# Mutating a minibinder against a Ruminococcus ImmA/IrrE metallo-endopeptidase

The site on this target, an ImmA/IrrE family metallo-endopeptidase from Ruminococcus, posed a problem of mixed chemistry. Its helices and loops presented aromatic and aliphatic side chains among small polar and charged ones. A binder had to cover the greasy surface without stranding polar groups away from water.

Target sequence: MFLGLNVDYKYLSHNGVYLGMMVFKDTNKISIFDPETNRAEYIEECANTIMIDSRLLEANQEHRYRYTMGHECGHAVFHSAVYANSGGIPCRLEKRSTGRTNTHEWLDDDWMEWHANSFSAATLMPKSSVEICVERQGGIPTNVLKLFNLIYCISETFNVSEEAAKHRLKTLGYLEYLLQQKPSA

Starting minibinder, 63 residues: MLSEEEKEEIVESLRELGKEGPLSPFSKISKEQLIKAFKALASLLPGKDEDFFSELVEYIEKQ

All structures and outcomes here were computed, with each verdict resting on a model's assessment of the predicted interface and none on an experiment. In each round, a script mutated the incumbent, meaning the best design so far, and the variant was compared with it.

## Round 1: E20->K

E20->K was predicted to strengthen binding and was carried forward. In this binder loop, glutamate and lysine both lay against the target's W114 and made a backbone hydrogen bond to its H115. The contacts therefore did not explain the gain. A positive charge may have better suited a region that included the target's acidic D108, though no salt bridge appeared.

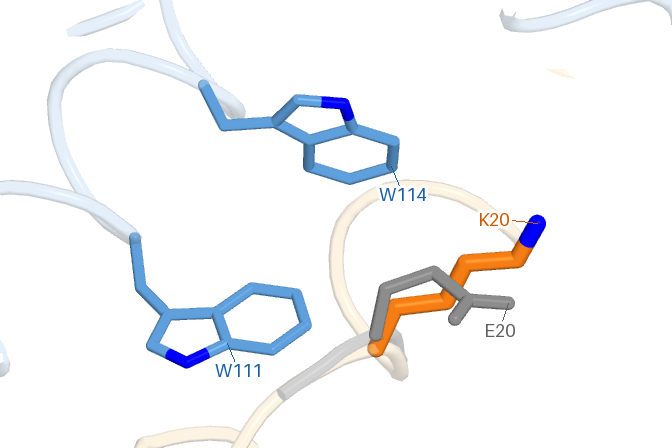
E20->K beside the target's W111 and W114, with the old side chain in gray, the new one in orange and target residues in blue. In every panel, a dashed line is a polar contact in that particular model; a bond that most other predictions lack is treated as absent in the text.

## Round 2: F38->E

With F38->E, computed binding fell sharply, and the incumbent stayed. The phenylalanine in binder helix 2 had rested on the target's T123, whereas glutamate only grazed that residue and F119. The binder's L14 also lost its contact with T123. A carboxylate is costly to remove from water, which probably made it a poor substitute for a ring at this largely nonpolar patch.

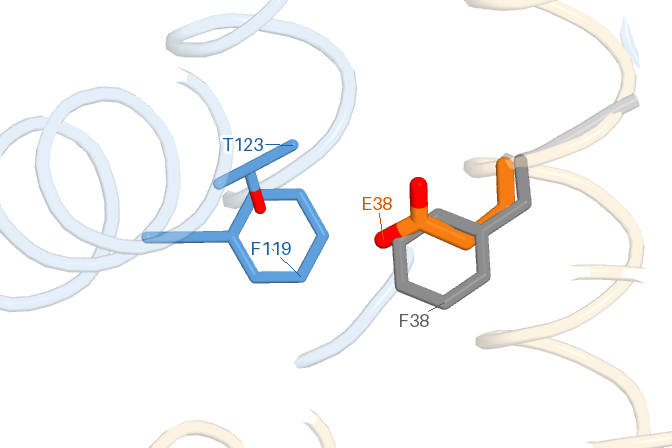
F38->E with the target's F119 and T123.

## Round 3: A37->F + L44->P

A37->F + L44->P was predicted to weaken binding greatly and was discarded. In binder helix 2, A37 had touched the target's C73, and L44 its V7 and M69. The variant could not be placed reliably, so its contacts were unknown. The ring may have crowded the interface, or proline, which lacks a backbone amide hydrogen, may have disrupted the helix.

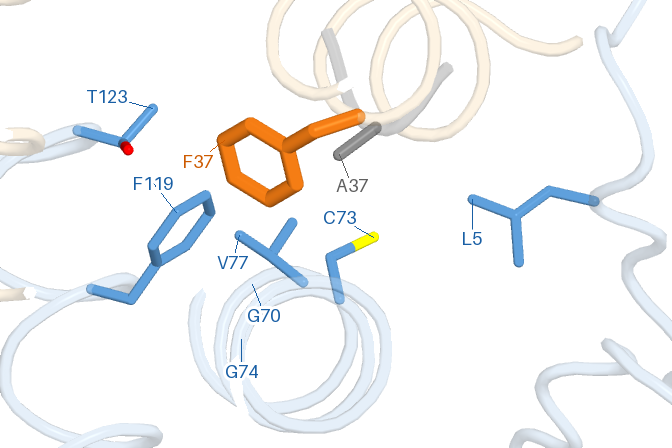
A37->F among target residues including C73, V77, F119 and T123.

## Round 4: S27->K

Computed binding went down with S27->K, so serine was retained. From its binder loop, serine had only brushed the target's F78, H79 and H115, while lysine leaned on F78. Elsewhere, binder E9 gained a hydrogen bond to target S128, and binder K36 lost contact with target G4. Placing a charge beside the aromatic surface may have cost more than the added contact returned.

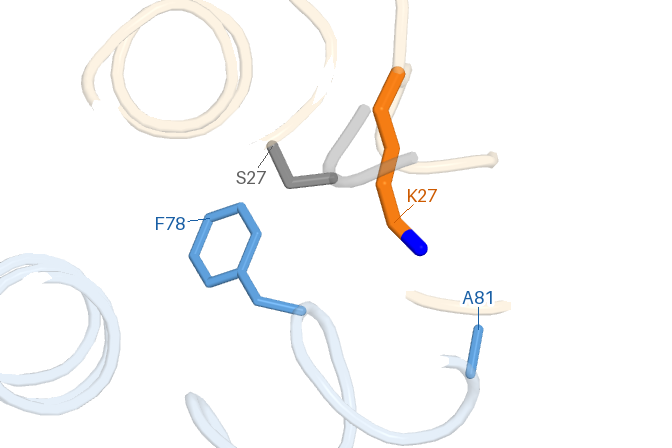
S27->K near the target's F78 and A81, with the old binder superimposed on the new pose.

## Round 5: Q33->F + A37->W

The pair Q33->F + A37->W weakened predicted binding and was not kept. In binder helix 2, position 33 traded a hydrogen bond to the backbone of target A76 for contact with target F78. Where alanine had met only the target's C73, tryptophan also reached G70, G74, V77, F78, F119, S120 and T123, hydrogen bonding to the last.

The binder shifted as a whole. Its E9 gained hydrogen bonds to target K127 and S128, but its L14, L23 and I29 parted from target T123, M112 and V77, respectively. The added bulk seemed to have won local contact at the expense of the wider fit, although neither mutation was tested alone.

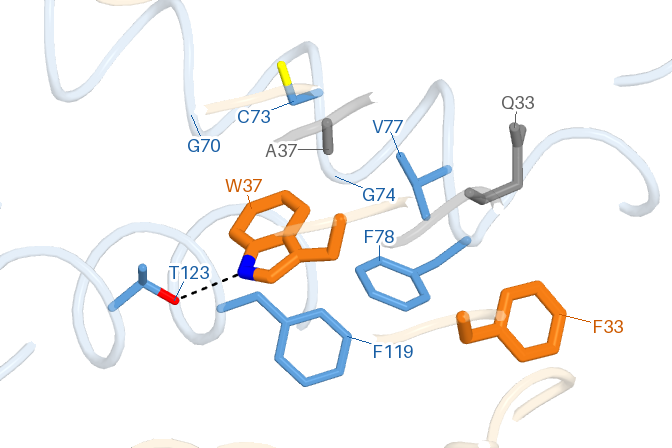
Q33->F + A37->W with target residues including C73, V77, F78, F119 and T123.

## Round 6: F53->T

F53->T caused a large drop in computed binding, leaving the incumbent in place. The phenylalanine in binder helix 3 had covered the target's T123 and L124, and threonine found no lasting contact. The binder's F52 moved onto T123 and other contacts formed, but its L14, L34 and K36 lost target T123, F119 and G4, respectively. The ring probably supported the surrounding hydrophobic cluster in a way that a small polar side chain could not.

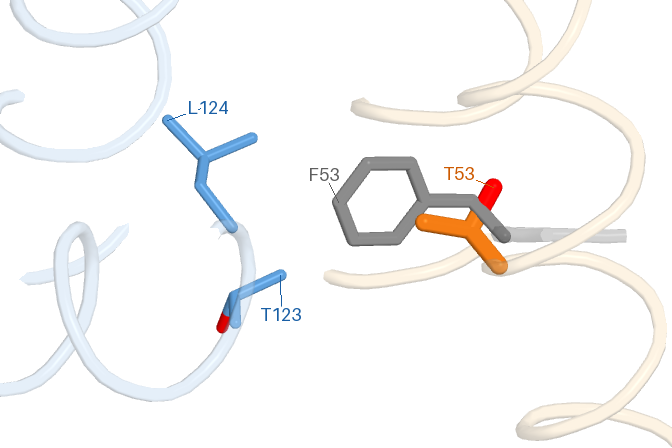
F53->T opposite the target's T123 and L124.

## Round 7: L17->I + Q33->N

Computed binding went up with L17->I + Q33->N, and both mutations entered the incumbent. In binder helix 1, isoleucine kept leucine's contacts with the target's F78, W114 and S118 and added H115. In helix 2, asparagine preserved the hydrogen bond to the backbone of target A76 and added one to S80. Binder E9 also bonded to target S128, and binder K36 reached target L3. Both mutations altered shape while conserving chemistry, and either could have improved the fit.

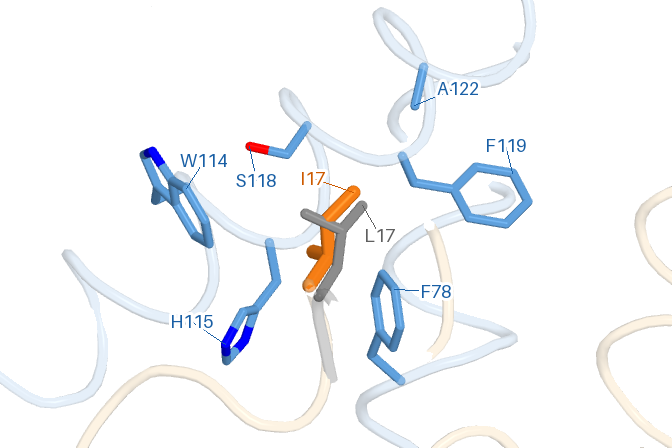
L17->I amid target residues including F78, W114, H115 and S118.

## Round 8: I17->E

I17->E was predicted to weaken binding severely, so isoleucine remained. Glutamate at this helix 1 position still met the target's S118 but gave up F78, W114 and H115, and binder K36 lost target L3. As a single mutation, it offered good evidence that this ring-lined part of the target preferred a hydrocarbon side chain to a carboxylate.

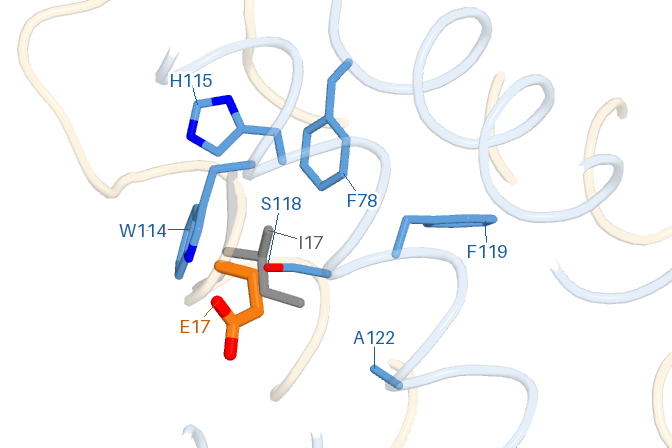
I17->E amid target residues including F78, W114, H115 and S118.

## Round 9: A37->G

A37->G left computed binding about level and was not adopted. Alanine in binder helix 2 had sat against the target's C73, while glycine only skimmed L5, C73 and V77. Binder L34 lost the target's V77 and F119, but binder N33 picked up the former and L41 the latter. Neighbouring residues apparently made up for the missing methyl group.

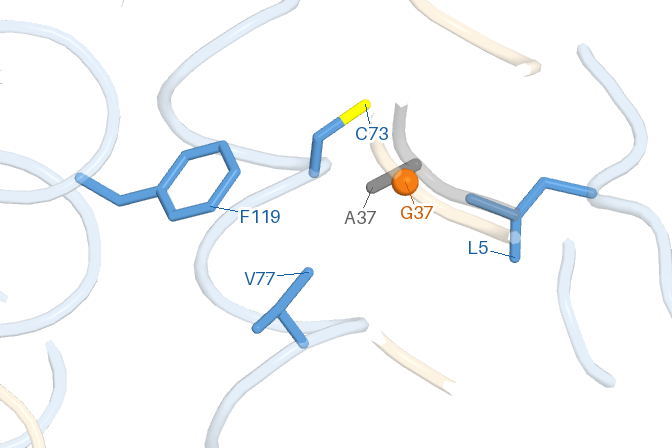
A37->G with the target's L5, C73, V77 and F119.

## Round 10: F26->Y

Predicted binding hardly moved with F26->Y, and the incumbent stood. The binder's loop phenylalanine had been in marginal contact with target F78, A81 and V82. Tyrosine settled more firmly on V82, while binder K36 lost target L3. The new hydroxyl made no hydrogen bond to the target, which may be why it offered no advantage.

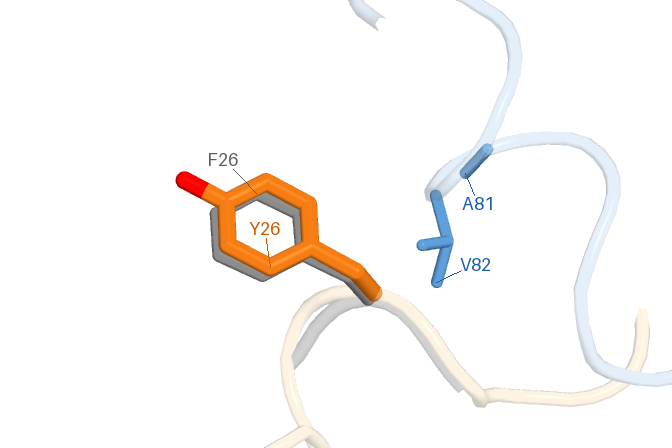
F26->Y next to the target's A81 and V82.

## Round 11: K36->R + L45->D

K36->R + L45->D made little difference to computed binding and was set aside. Lysine in binder helix 2 had lain along the target's L3, G4 and L5; arginine kept L5 and hydrogen bonded to the backbone of L3. In the following binder loop, aspartate gave up leucine's contacts with target Y65 and R66 and sat near the like-charged target E62.

Binder L44 exchanged target V7 for Y65, binder S27 gained target F78, and binder E9 lost its bond to target S128. Gains and losses may have cancelled, or each may have been small.

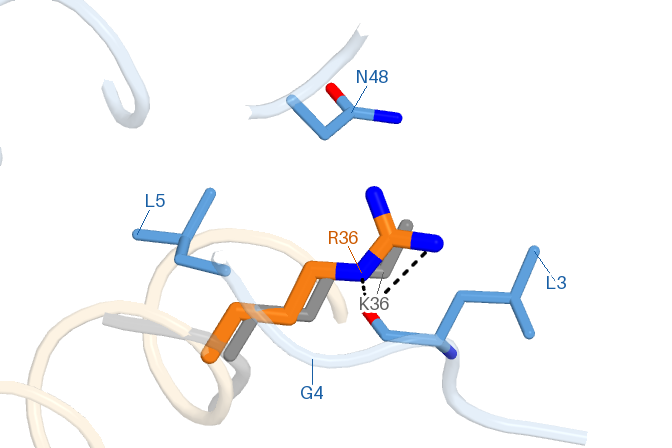
K36->R alongside the target's L3, G4, L5 and N48.

## Round 12: I10->Y + G21->F

After I10->Y + G21->F, computed binding went down steeply, and the pair was dropped. Tyrosine in binder helix 1 kept isoleucine's contact with target P126 and also reached T123, hydrogen bonding to its backbone. In the binder loop, phenylalanine lay against target W111 and W114, where glycine had scarcely reached W111.

However, binder L14 moved from target T123 to A122, and hydrogen bonds from binder K20 and E9 to target H115 and S128, respectively, disappeared. Tyrosine may have displaced L14, or the loop may have needed glycine's backbone freedom.

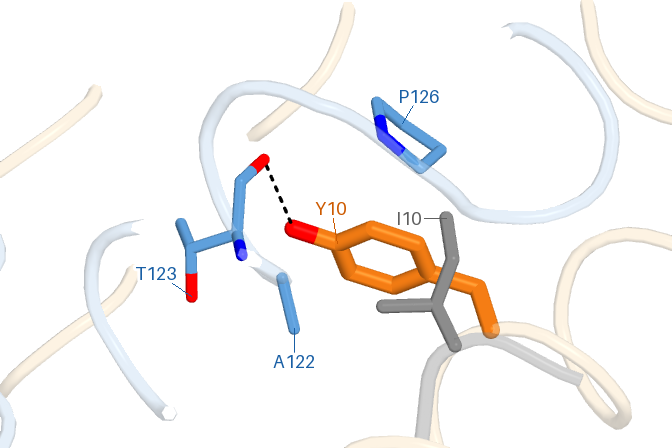
I10->Y near the target's A122, T123 and P126.

## Round 13: I10->L + L44->A

I10->L + L44->A was predicted to strengthen binding, and the variant became the incumbent. In binder helix 1, position 10 moved from the target's P126 to A122. In helix 2, alanine kept leucine's contact with target M69 but released V7. The binder's L2, E6 and F26 gained target P126, S128 and A81, respectively, while its E9 lost the hydrogen bond to S128. Helix 1 may have seated better, but the gain could not be assigned to either mutation.

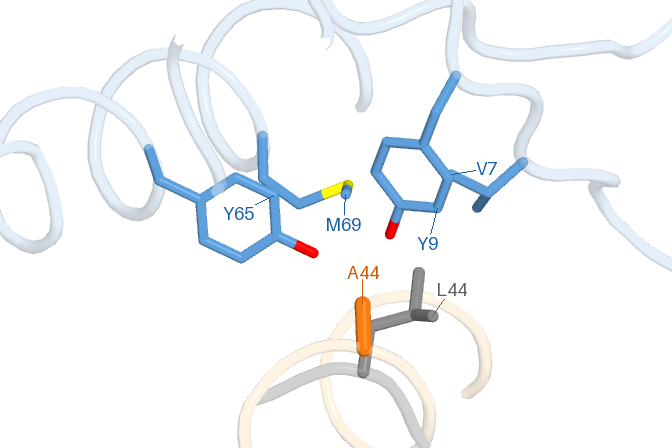
L44->A with the target's V7, Y9, Y65 and M69.

## Round 14: I29->A + F52->I

With I29->A + F52->I, computed binding was essentially unchanged, and neither mutation was kept. Alanine in the binder loop held on to target F78 but lost V77. In helix 3, phenylalanine had only skirted target T123 and P126, and isoleucine made no stable contact. The binder's L2, L34 and F38 also lost target P126, F119 and T123, respectively. The contacts did not explain why these losses were tolerated.

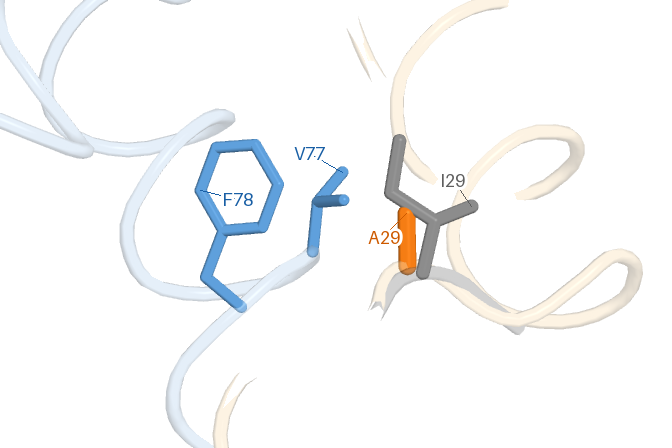
I29->A beside the target's V77 and F78.

## Round 15: F26->M + K28->R

F26->M + K28->R had no clear effect on predicted binding, so the incumbent remained. In this binder loop, methionine kept phenylalanine's contacts with the target's A81 and V82, though not N85. Arginine, like lysine, stayed at the fringe of target V77 and F78. One mutation conserved hydrophobicity and the other charge, which plausibly sufficed here.

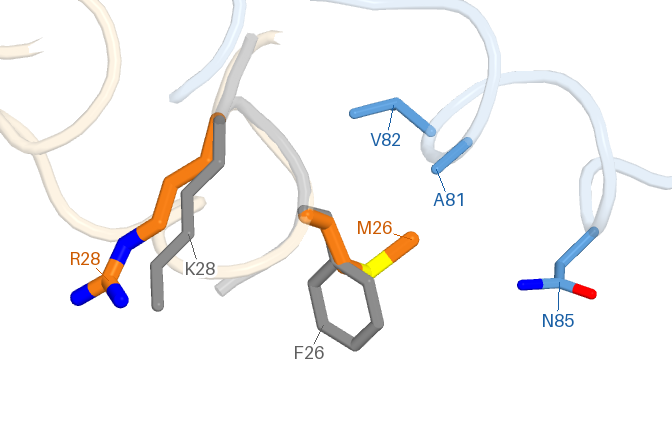
F26->M + K28->R with the target's A81, V82 and N85.

## Round 16: E6->K + S27->V

Computed binding held steady under E6->K + S27->V, and the pair was not carried forward. Position 6 in binder helix 1 touched the target's S128 with either charge. Valine in the loop made firmer contact with target F78 than serine had, while binder F26 and L34 lost target A81 and F119, respectively. As with lysine in round 4, reaching F78 from position 27 came with no net gain.

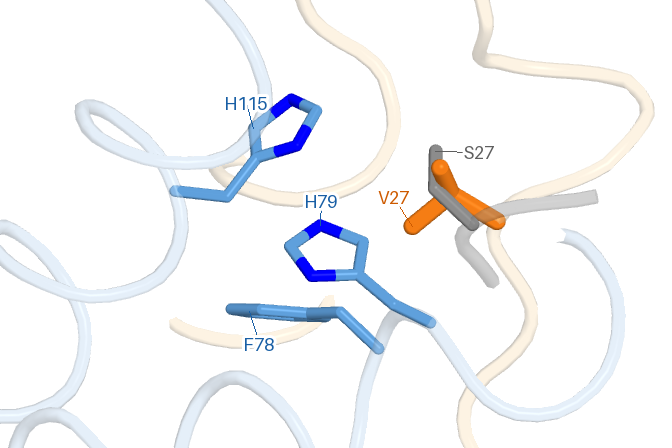
S27->V near the target's F78, H79 and H115.

## Round 17: L23->F

L23->F was predicted to leave binding much as it was, and leucine stayed. In this binder loop, phenylalanine retained leucine's contacts with the target's D108 and M112 and added V82. The position appeared roomy enough for a ring, but perhaps too exposed to reward it.

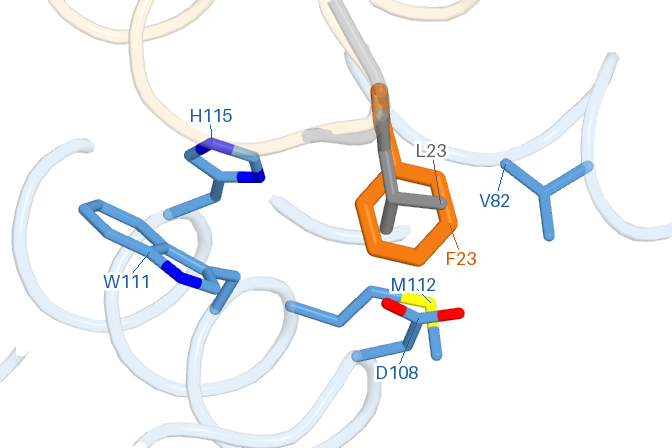
L23->F among target residues including V82, D108 and M112.

## The final design: I10->L + L17->I + E20->K + Q33->N + L44->A

The best design was the incumbent from round 13, which combined the mutations of rounds 1, 7 and 13. Its predicted binding was far stronger than that of the starting design, and its interface was modelled with confidence.

Final sequence: MLSEEEKEELVESLREIGKKGPLSPFSKISKENLIKAFKALASALPGKDEDFFSELVEYIEKQ

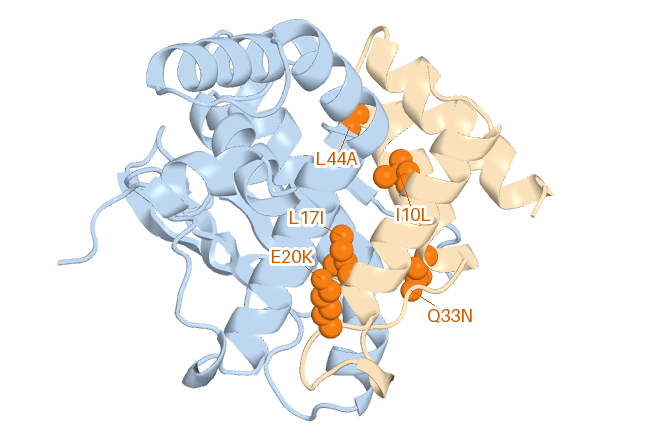
The whole final complex, with the target in pale blue, the binder in pale orange and side chains that differ from the start as orange spheres.

## What the predictions favored

The predictions favored a hydrophobic centre. The clearest cases were binder I17, against the target's F78, W114, H115 and S118, and binder F38 and F53, against its T123. Glutamate at 17 or 38, or threonine at 53, was enough to weaken computed binding greatly. The binder's L10, L14, L34 and L41 extended this nonpolar face, and every variant that lost the contact between binder L14 and target T123 fared worse.

Around that centre, the predictions preferred lysine to glutamate at binder position 20. The best design also had a hydrogen bond from binder N33 to target S80 and a salt bridge from binder D49 to target R66, though neither was tested alone. The binder's L10 and A44 were likewise favored only as a pair. Its loop positions 23 and 26 accepted other hydrophobic side chains without benefit.

Binder position 37 appeared best kept small, since alanine and glycine performed alike and both variants with a ring there lost ground, albeit with second mutations present. The same caveat applied to proline at 44 and to rings at 10, 21 and 33. Overall, the predictions favored modest reshaping of existing contacts, with no charge in the hydrophobic centre and no added bulk that displaced its neighbours.